Student: What is the target, and where is the site?

Tutor: It is an anti-sigma factor antagonist from Streptomyces, or possibly one domain of it. The site is a largely hydrophobic patch of helices and neighbouring loops. All structures and binding outcomes here are computed predictions; none comes from an experiment.

Student: The target sequence is: MTPIHDADRPARRLRAEQRTAAGIRVVSLHGEIDHNAKDLLRKALGPYDARPAHIVADLGGVTFLDSSGISVFIAAHQQIADAGGWLRIAAPQEAVREVLRLVTVDSVIACYPTLEQALSG

The starting nanobody is: QVQLVESGGGSVQAGGSLRLSCAASGNIQSFFYLGWFRQGPGKEREGVASIFTAVNAIYYTDSVKGRFTISQDNAKNTIYLQMNSLKPEDTAMYFCAGVPWGRIGTGVTEEDFYWGRGTQVTVSS

In silico complex, binder last:
């Protein structure tokens, strides 16, 4: 049995990595944020329990964002804020930045052109 | 298809008030985002106030903060814009616009929104 060649693996699936920088949790996202990505995205931004969280979602690798993804960001923003923390968005690519502006998410959740700016706030 | 219909426009003296309504022909909760836009004489259309319907996240442009209030009545499938302390600079055609949950994403523009036909607001000195 010859394995199927791996060239067809979709590069679009959301991947998330995280690290801490100066007490801030940086969640680096890569791929497409659509309906199929909702659970992974929610998990990557969580947990939102009683401890304040300072989170930067780095969208530098995100190539697609729709209403499913936006709703997860808005819900996360509200839950983190209710616990005394904050959520910031960093480095959205042009097409993603435009959809965030179009529906005024950038006036609800702080958006920064670069990761460095989001970290310094 | 859901239609958005604005009403409540008219003429008012500076300092006055108007309430605009935007009625949806279907379920207003099917919209992810609803907002009010305006276009003044010789100007580009600009966003005024908006709401993300599921979480009541609200935005206002700076020039109307503290004077305008957006609100939602789900039972009537309607959003409102209460406009107080009106100024001549608020004179514009006001449009209601929105996008359903399945229709927003990267590559979408304002041309893809559902737009009402507009209602005129004129504020005289």
């Amino acid at each position: 049995m010859t394995p199927i060649h791996d060239a067809d693996r979709p590069a679009r699936r959301l991947r998330a990595e995280q690290r801490t920088a100066a007490g801030i949790r940086v969640v680096s996202l890569h791929g497409e944020i659509d309906h199929n990505a909702k659970d992974l995205l929610r998990k990557a931004l969580g947990p939102y329990d009683a401890r304040p969280a300072h989170i930067v979602a780095d969208l530098g690798g995100v190539t697609f964002l729709d209403s499913s993804g936006i709703s997860v960001f808005i819900a996360a923003h509200q839950q983190i804020a209710d616990a005394g923390g904050w959520l910031r968005i960093a480095a959205p690519q042009e097409a993603v930045r435009e959809v965030l502006r179009l529906v005024t998410v950038d006036s609800v959740i702080a958006c920064y052109p670069t990761l460095e700016q989001a970290l310094s706030g | 298809q859901v239609q958005l219909v604005e009403s409540g426009g008219g003429s008012v003296q500076a300092g006055g008030s108007l309430r605009l309504s935007c009625a949806a022909s279907g379920n207003i909760q099917s919209f992810f985002y609803l907002g009010w836009f305006r276009q003044g004489p010789g100007k580009e259309r600009e966003g005024v106030a908006s709401i993300f319907t599921a979480v009541n996240a609200i935005y206002y442009t700076d020039s109307v903060k503290g004077r305008f209030t957006i609100s939602q009545d789900n039972a009537k499938n309607t959003i409102y814009l209460q406009m107080n302390s009106l100024k001549p600079e608020d004179t514009a055609m006001y449009f209601c616009a929105g996008v359903p949950w399945g229709r927003i994403g990267t590559g979408v523009t304002e041309e893809d929104f559902y737009w009402g036909r507009g209602t005129q607001v004129t504020v005289s000195s």

Numbering is sequential along each chain, with no antibody scheme. What do Y59D and G102L do?

Tutor: They are predicted to weaken binding. Binder Tyr59, in CDR2, rests against target Thr104 and Ser107, while Gly102 in CDR3 has no steady partner. The variant cannot be placed reliably, so the cause is unclear. The starting design remains the reference, our best so far.

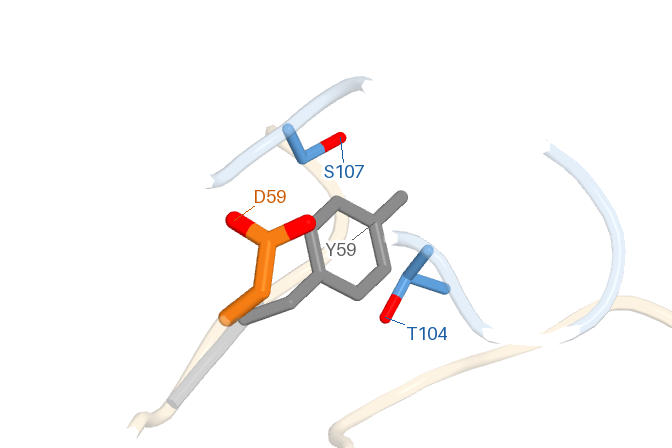
Y59D, overlaid on the earlier pose near target Thr104 and Ser107, with the old side chain gray, the new one orange and target residues blue. Only one of the repeated predictions is pictured each time, with dashes for its possible hydrogen bonds; the text goes by what most predictions agree on, which may be fewer bonds.

Student: What about S50E with V99I?

Tutor: That is a predicted loss, with no trustworthy pose. Binder Ser50 in CDR2 hydrogen-bonds to target Thr104, and binder Val99 in CDR3 grazes target Val103. A longer, charged glutamate may fit poorly, but the step does not separate the mutations.

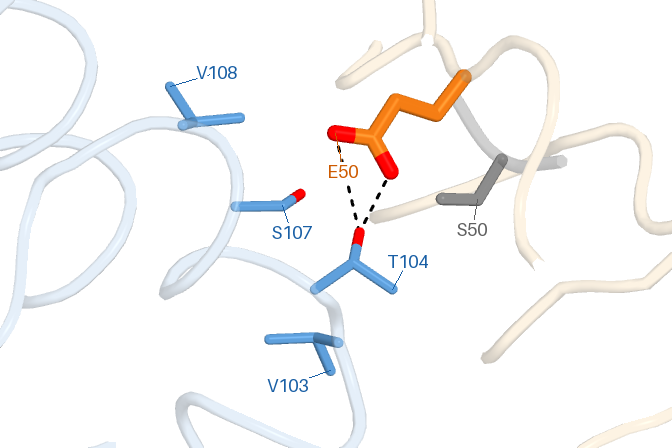
S50E beside target Val103, Thr104, Ser107 and Val108.

Student: And Y33H with S50N?

Tutor: Predicted binding is about the same, so the reference stays. In CDR1, His33 keeps the tyrosine's packing on target Val103 and adds a hydrogen bond to its backbone. Asn50 preserves the bond to target Thr104. Binder Val108 gains contact with target Val99, but binder Ile104 leaves target Val103.

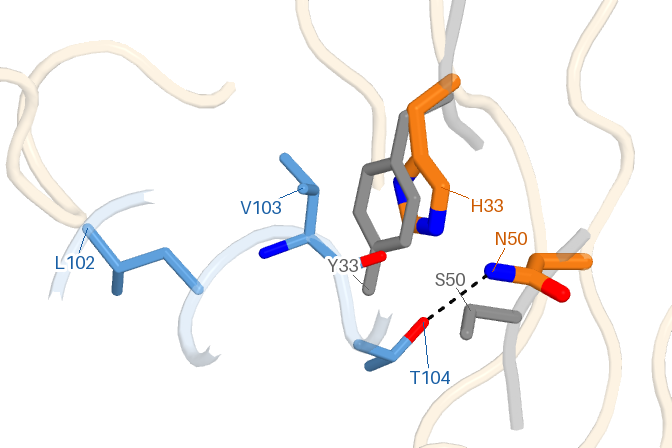
Y33H and S50N with target Leu102, Val103 and Thr104.

Student: How do Y33I and F113W fare?

Tutor: No real change in binding is predicted, and neither is kept. Ile33 only brushes target Val103, where tyrosine packed. In CDR3, Trp113 retains the contact with target Leu102 and hydrogen-bonds to its backbone. Binder Glu110 also forms a salt bridge with target Arg101, so gains and losses may cancel.

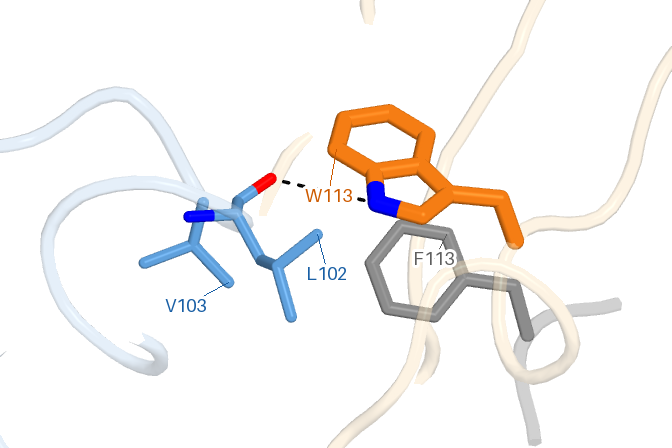
F113W next to target Leu102 and Val103.

Student: What happens with F32R and A57S?

Tutor: This variant is expected to be a weaker binder, and its position is uncertain. Binder Phe32 in CDR1 lies against target Ser67 and Ile70, whereas Ala57 in CDR2 makes no lasting contact. A charge beside Ile70 is a plausible, unproven cause.

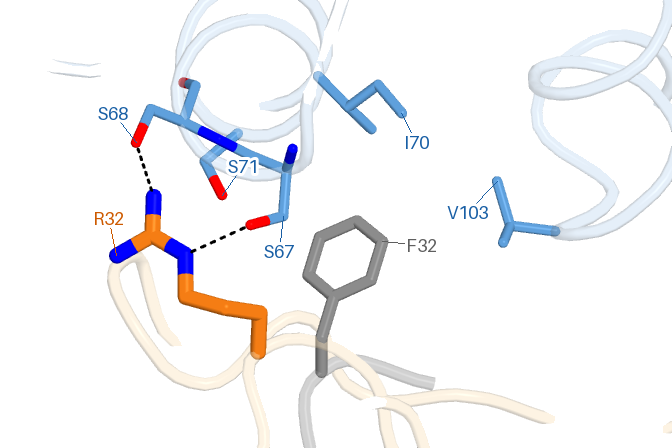
F32R near target Ser67, Ile70 and Ser71.

Student: Suppose we make F52Y and F113Y.

Tutor: Predicted binding holds level, leaving the reference unchanged. Tyr52 in CDR2 keeps the ring's packing on target Ile74, Val103 and Val105, adding hydrogen bonds to Thr104 and the Val103 backbone. Tyr113 stays on target Leu102 and bonds to the Leu102 and Val103 backbone. Extra hydrogen bonds need not pay, since polar groups must shed water to form them.

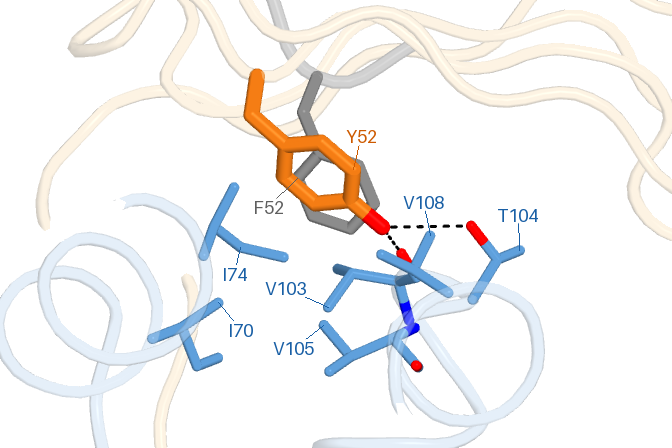
F52Y among target Ile74, Val103, Thr104 and Val105.

Student: And F32I alone?

Tutor: It is predicted to bind about as well, and is not adopted. Ile32 keeps target Ser67 but loses Ile70, which suggests that contact is dispensable in this design.

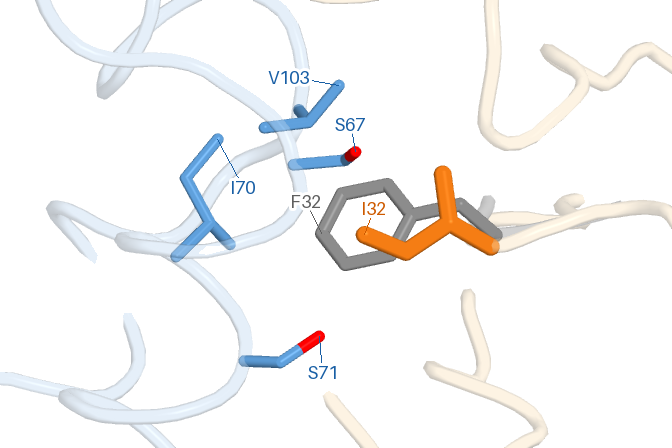
F32I with target Ser67 and Ile70.

Student: What about F52Y with T106A?

Tutor: This pair is predicted to strengthen binding and becomes the reference. Tyr52 packs against target Ile74, Val105 and Val108, and hydrogen-bonds to Thr104 and the backbone from Val103 to Val105. In CDR3, Thr106 packed on target Phe64 and Ala95 and bonded to the Leu65 backbone; Ala106 only skims them, while binder Ile104 gains target Asp66. Perhaps releasing that loop lets the tyrosine settle, but neither mutation is tested alone.

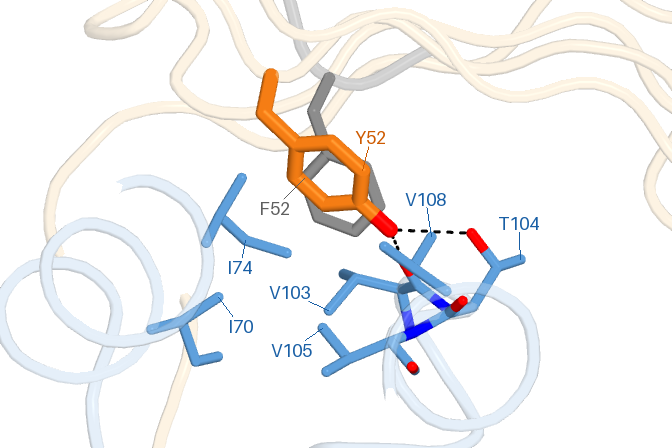
F52Y against target Ile74, Val103, Thr104, Val105 and Val108.

Student: How about F32L and V108I?

Tutor: A large predicted loss follows, with no dependable pose. In the reference, binder Phe32 touches target Ser67, Ile70 and now Val103, and binder Val108 in CDR3 just reaches target Leu102. Both mutations stay hydrophobic, so shape may be the trouble.

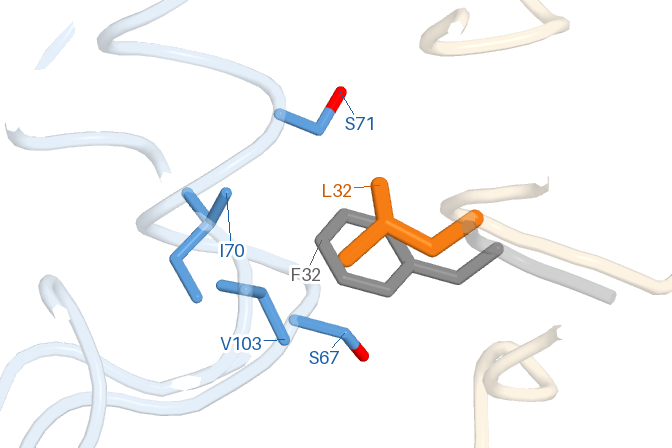
F32L near target Ser67, Ile70 and Val103.

Student: What does W101A do?

Tutor: It is predicted to bind better, and is carried forward. Trp101 in CDR3 leaned on target Ser67; Ala101 makes a backbone hydrogen bond to it instead. Binder Val55 shifts from target Ala75 to Ser71, and binder Val108 gains target Val99. The bulky ring may have hindered a close fit against this small polar residue.

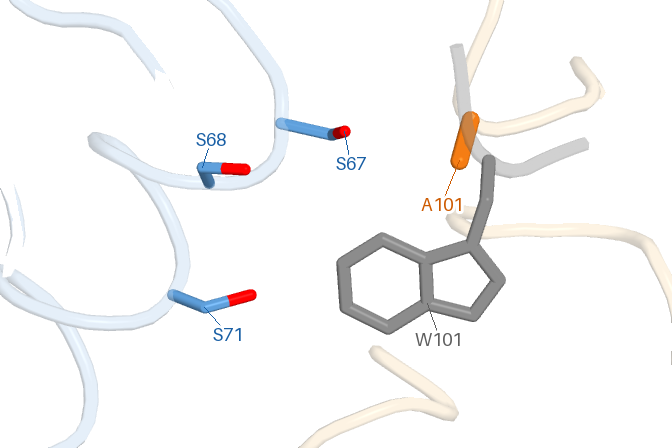
W101A beside target Ser67, Ser68 and Ser71.

Student: And Y52T with I104N?

Tutor: Together they are predicted to weaken binding sharply, and no clear pose emerges. Threonine is probably too short to reproduce Tyr52's packing and bonds around target Thr104. Asparagine also replaces the hydrophobic CDR3 side chain lying on target Asp66 and Ser67. Either could matter.

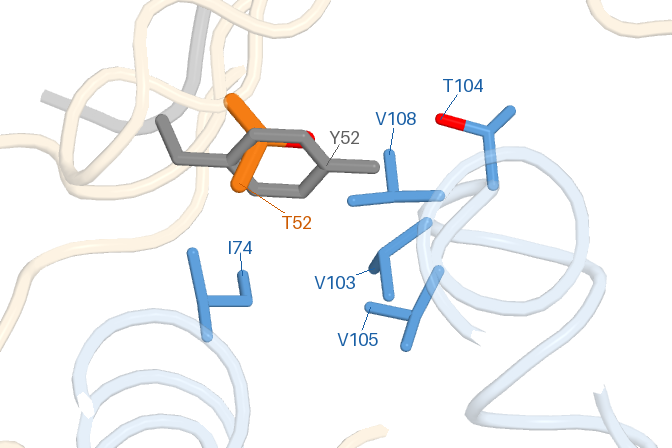
Y52T with target Ile74, Val103, Thr104, Val105 and Val108.

Student: What comes of Y33R and A106F?

Tutor: The variant is predicted to bind worse. Arg33 still packs on target Val103 and adds a bond to Thr104, while Phe106 meets target Phe64 as alanine did. However, binder Tyr52 loses its bond to the Thr104 backbone, and binder Val108 leaves target Val99. The larger residues may unsettle their neighbours.

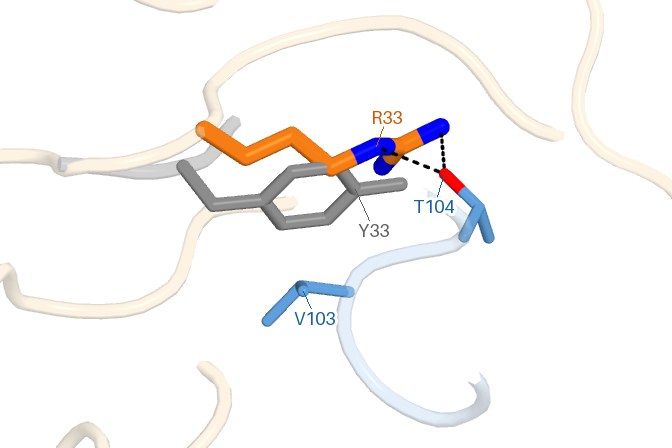
Y33R next to target Val103 and Thr104.

Student: Then S50A with Y59D?

Tutor: That is expected to be a much weaker binder. Ala50 lacks the hydroxyl that bonded to target Thr104, and Asp59 puts a charge against hydrophobic target Val108, where tyrosine lay. Both look costly, though their shares are unknown.

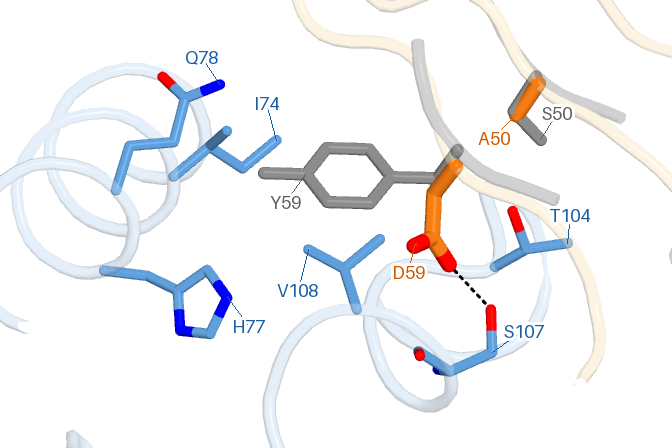
Y59D and S50A with target His77, Thr104, Ser107 and Val108.

Student: What about T109G and E111V?

Tutor: They give a predicted gain and make the new reference. In CDR3, Thr109 grazed target Leu102, and Gly109 has no steady contact. Glu111 had none either, but Val111 packs on Leu102, a natural hydrophobic match. Binder Tyr59 gains target His77 and binder Gly102 bonds to target Ser67, while contacts such as binder Ala106 with target Phe64 disappear. Valine may supply the packing and glycine the flexibility, but the credit belongs to the pair.

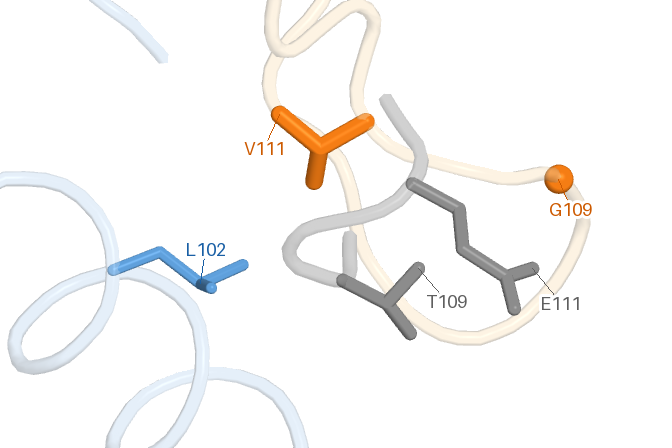
E111V and T109G near target Leu102, with the old binder overlaid on the new pose.

Student: And G105N?

Tutor: Predicted binding hardly moves, so glycine stays. This CDR3 residue brushed target Phe64 and Leu65, and asparagine finds no stable partner. Binder Ala106 takes up those contacts, and the backbone bond to target Ser67 passes from binder Gly102 to Ala101.

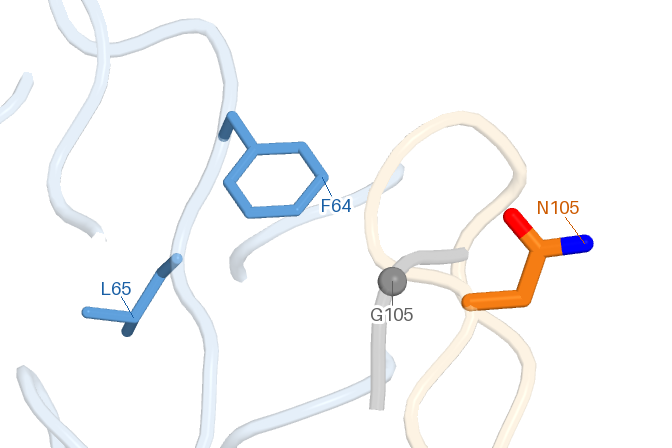
G105N beside target Phe64 and Leu65.

Student: What do F32L and F113W do together?

Tutor: They are predicted to weaken binding greatly. Leu32 keeps target Ser67 and Ile70 but loses Val103, and Trp113 only grazes target Leu102, where phenylalanine packed. Binder Tyr33 also leaves Val103, Ser50 loses its bond to target Thr104, and Tyr52 its bond to that residue's backbone. The disturbance seems to spread across the interface. Both variants containing F32L fare badly, but it is never isolated.

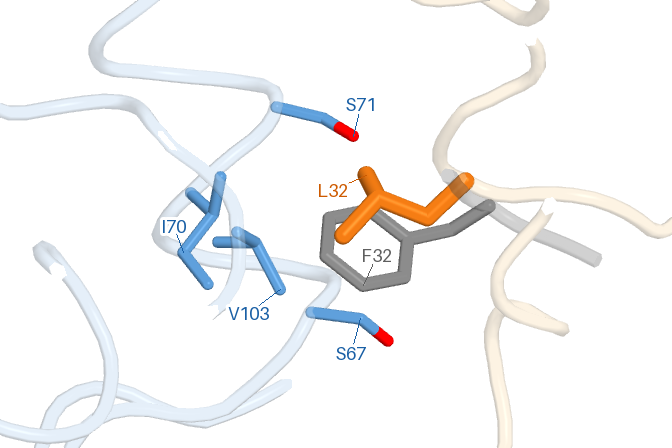
F32L with target Ser67, Ile70 and Val103.

Student: Which design is best overall?

Tutor: The one carrying F52Y, W101A, T106A, T109G and E111V. It has a confidently modelled interface and is predicted to bind far better than the start.

Its sequence is: QVQLVESGGGSVQAGGSLRLSCAASGNIQSFFYLGWFRQGPGKEREGVASIYTAVNAIYYTDSVKGRFTISQDNAKNTIYLQMNSLKPEDTAMYFCAGVPAGRIGAGVGEVDFYWGRGTQVTVSS

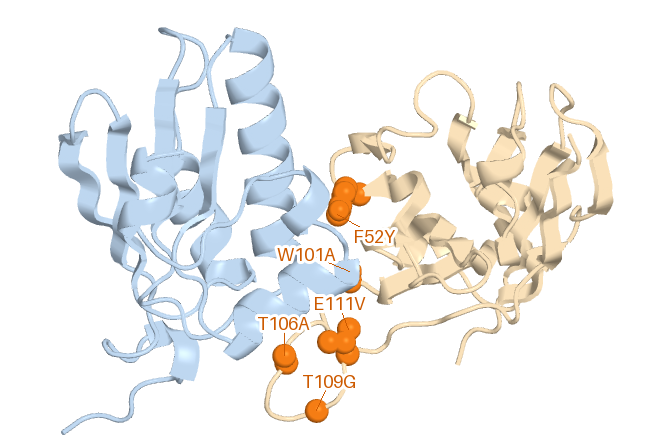
The final complex, with the target pale blue, the binder pale orange and side chains that differ from the start as orange spheres.

Student: So what does this target want from a binder?

Tutor: The predictions favor hydrophobic cover around target Leu102 and Val103, with polar partners for Thr104. Binder Phe32, Tyr33 and Val99 cover Val103, while Val111 and Phe113 cover Leu102. Binder position 50 seems to need an uncharged hydrogen-bonding side chain, and Tyr52 combines bonds around Thr104 with packing on target Ile74 and Val105.

Along the helix, binder Val55 meets target Ile74 and Ala75, Tyr59 meets His77, and Ile104 meets Ile70. In CDR3, the predictions favor alanine over tryptophan at 101, with the backbone bonding to target Ser67, and the best design is small at 106 and 109.

Avoid charges at binder positions 32, 33, 50 and 59, leucine at 32, and shrinking Tyr52 while making Ile104 polar. These cautions come from paired mutations, so they remain inferences. Added hydrogen bonds alone do not guarantee a predicted gain.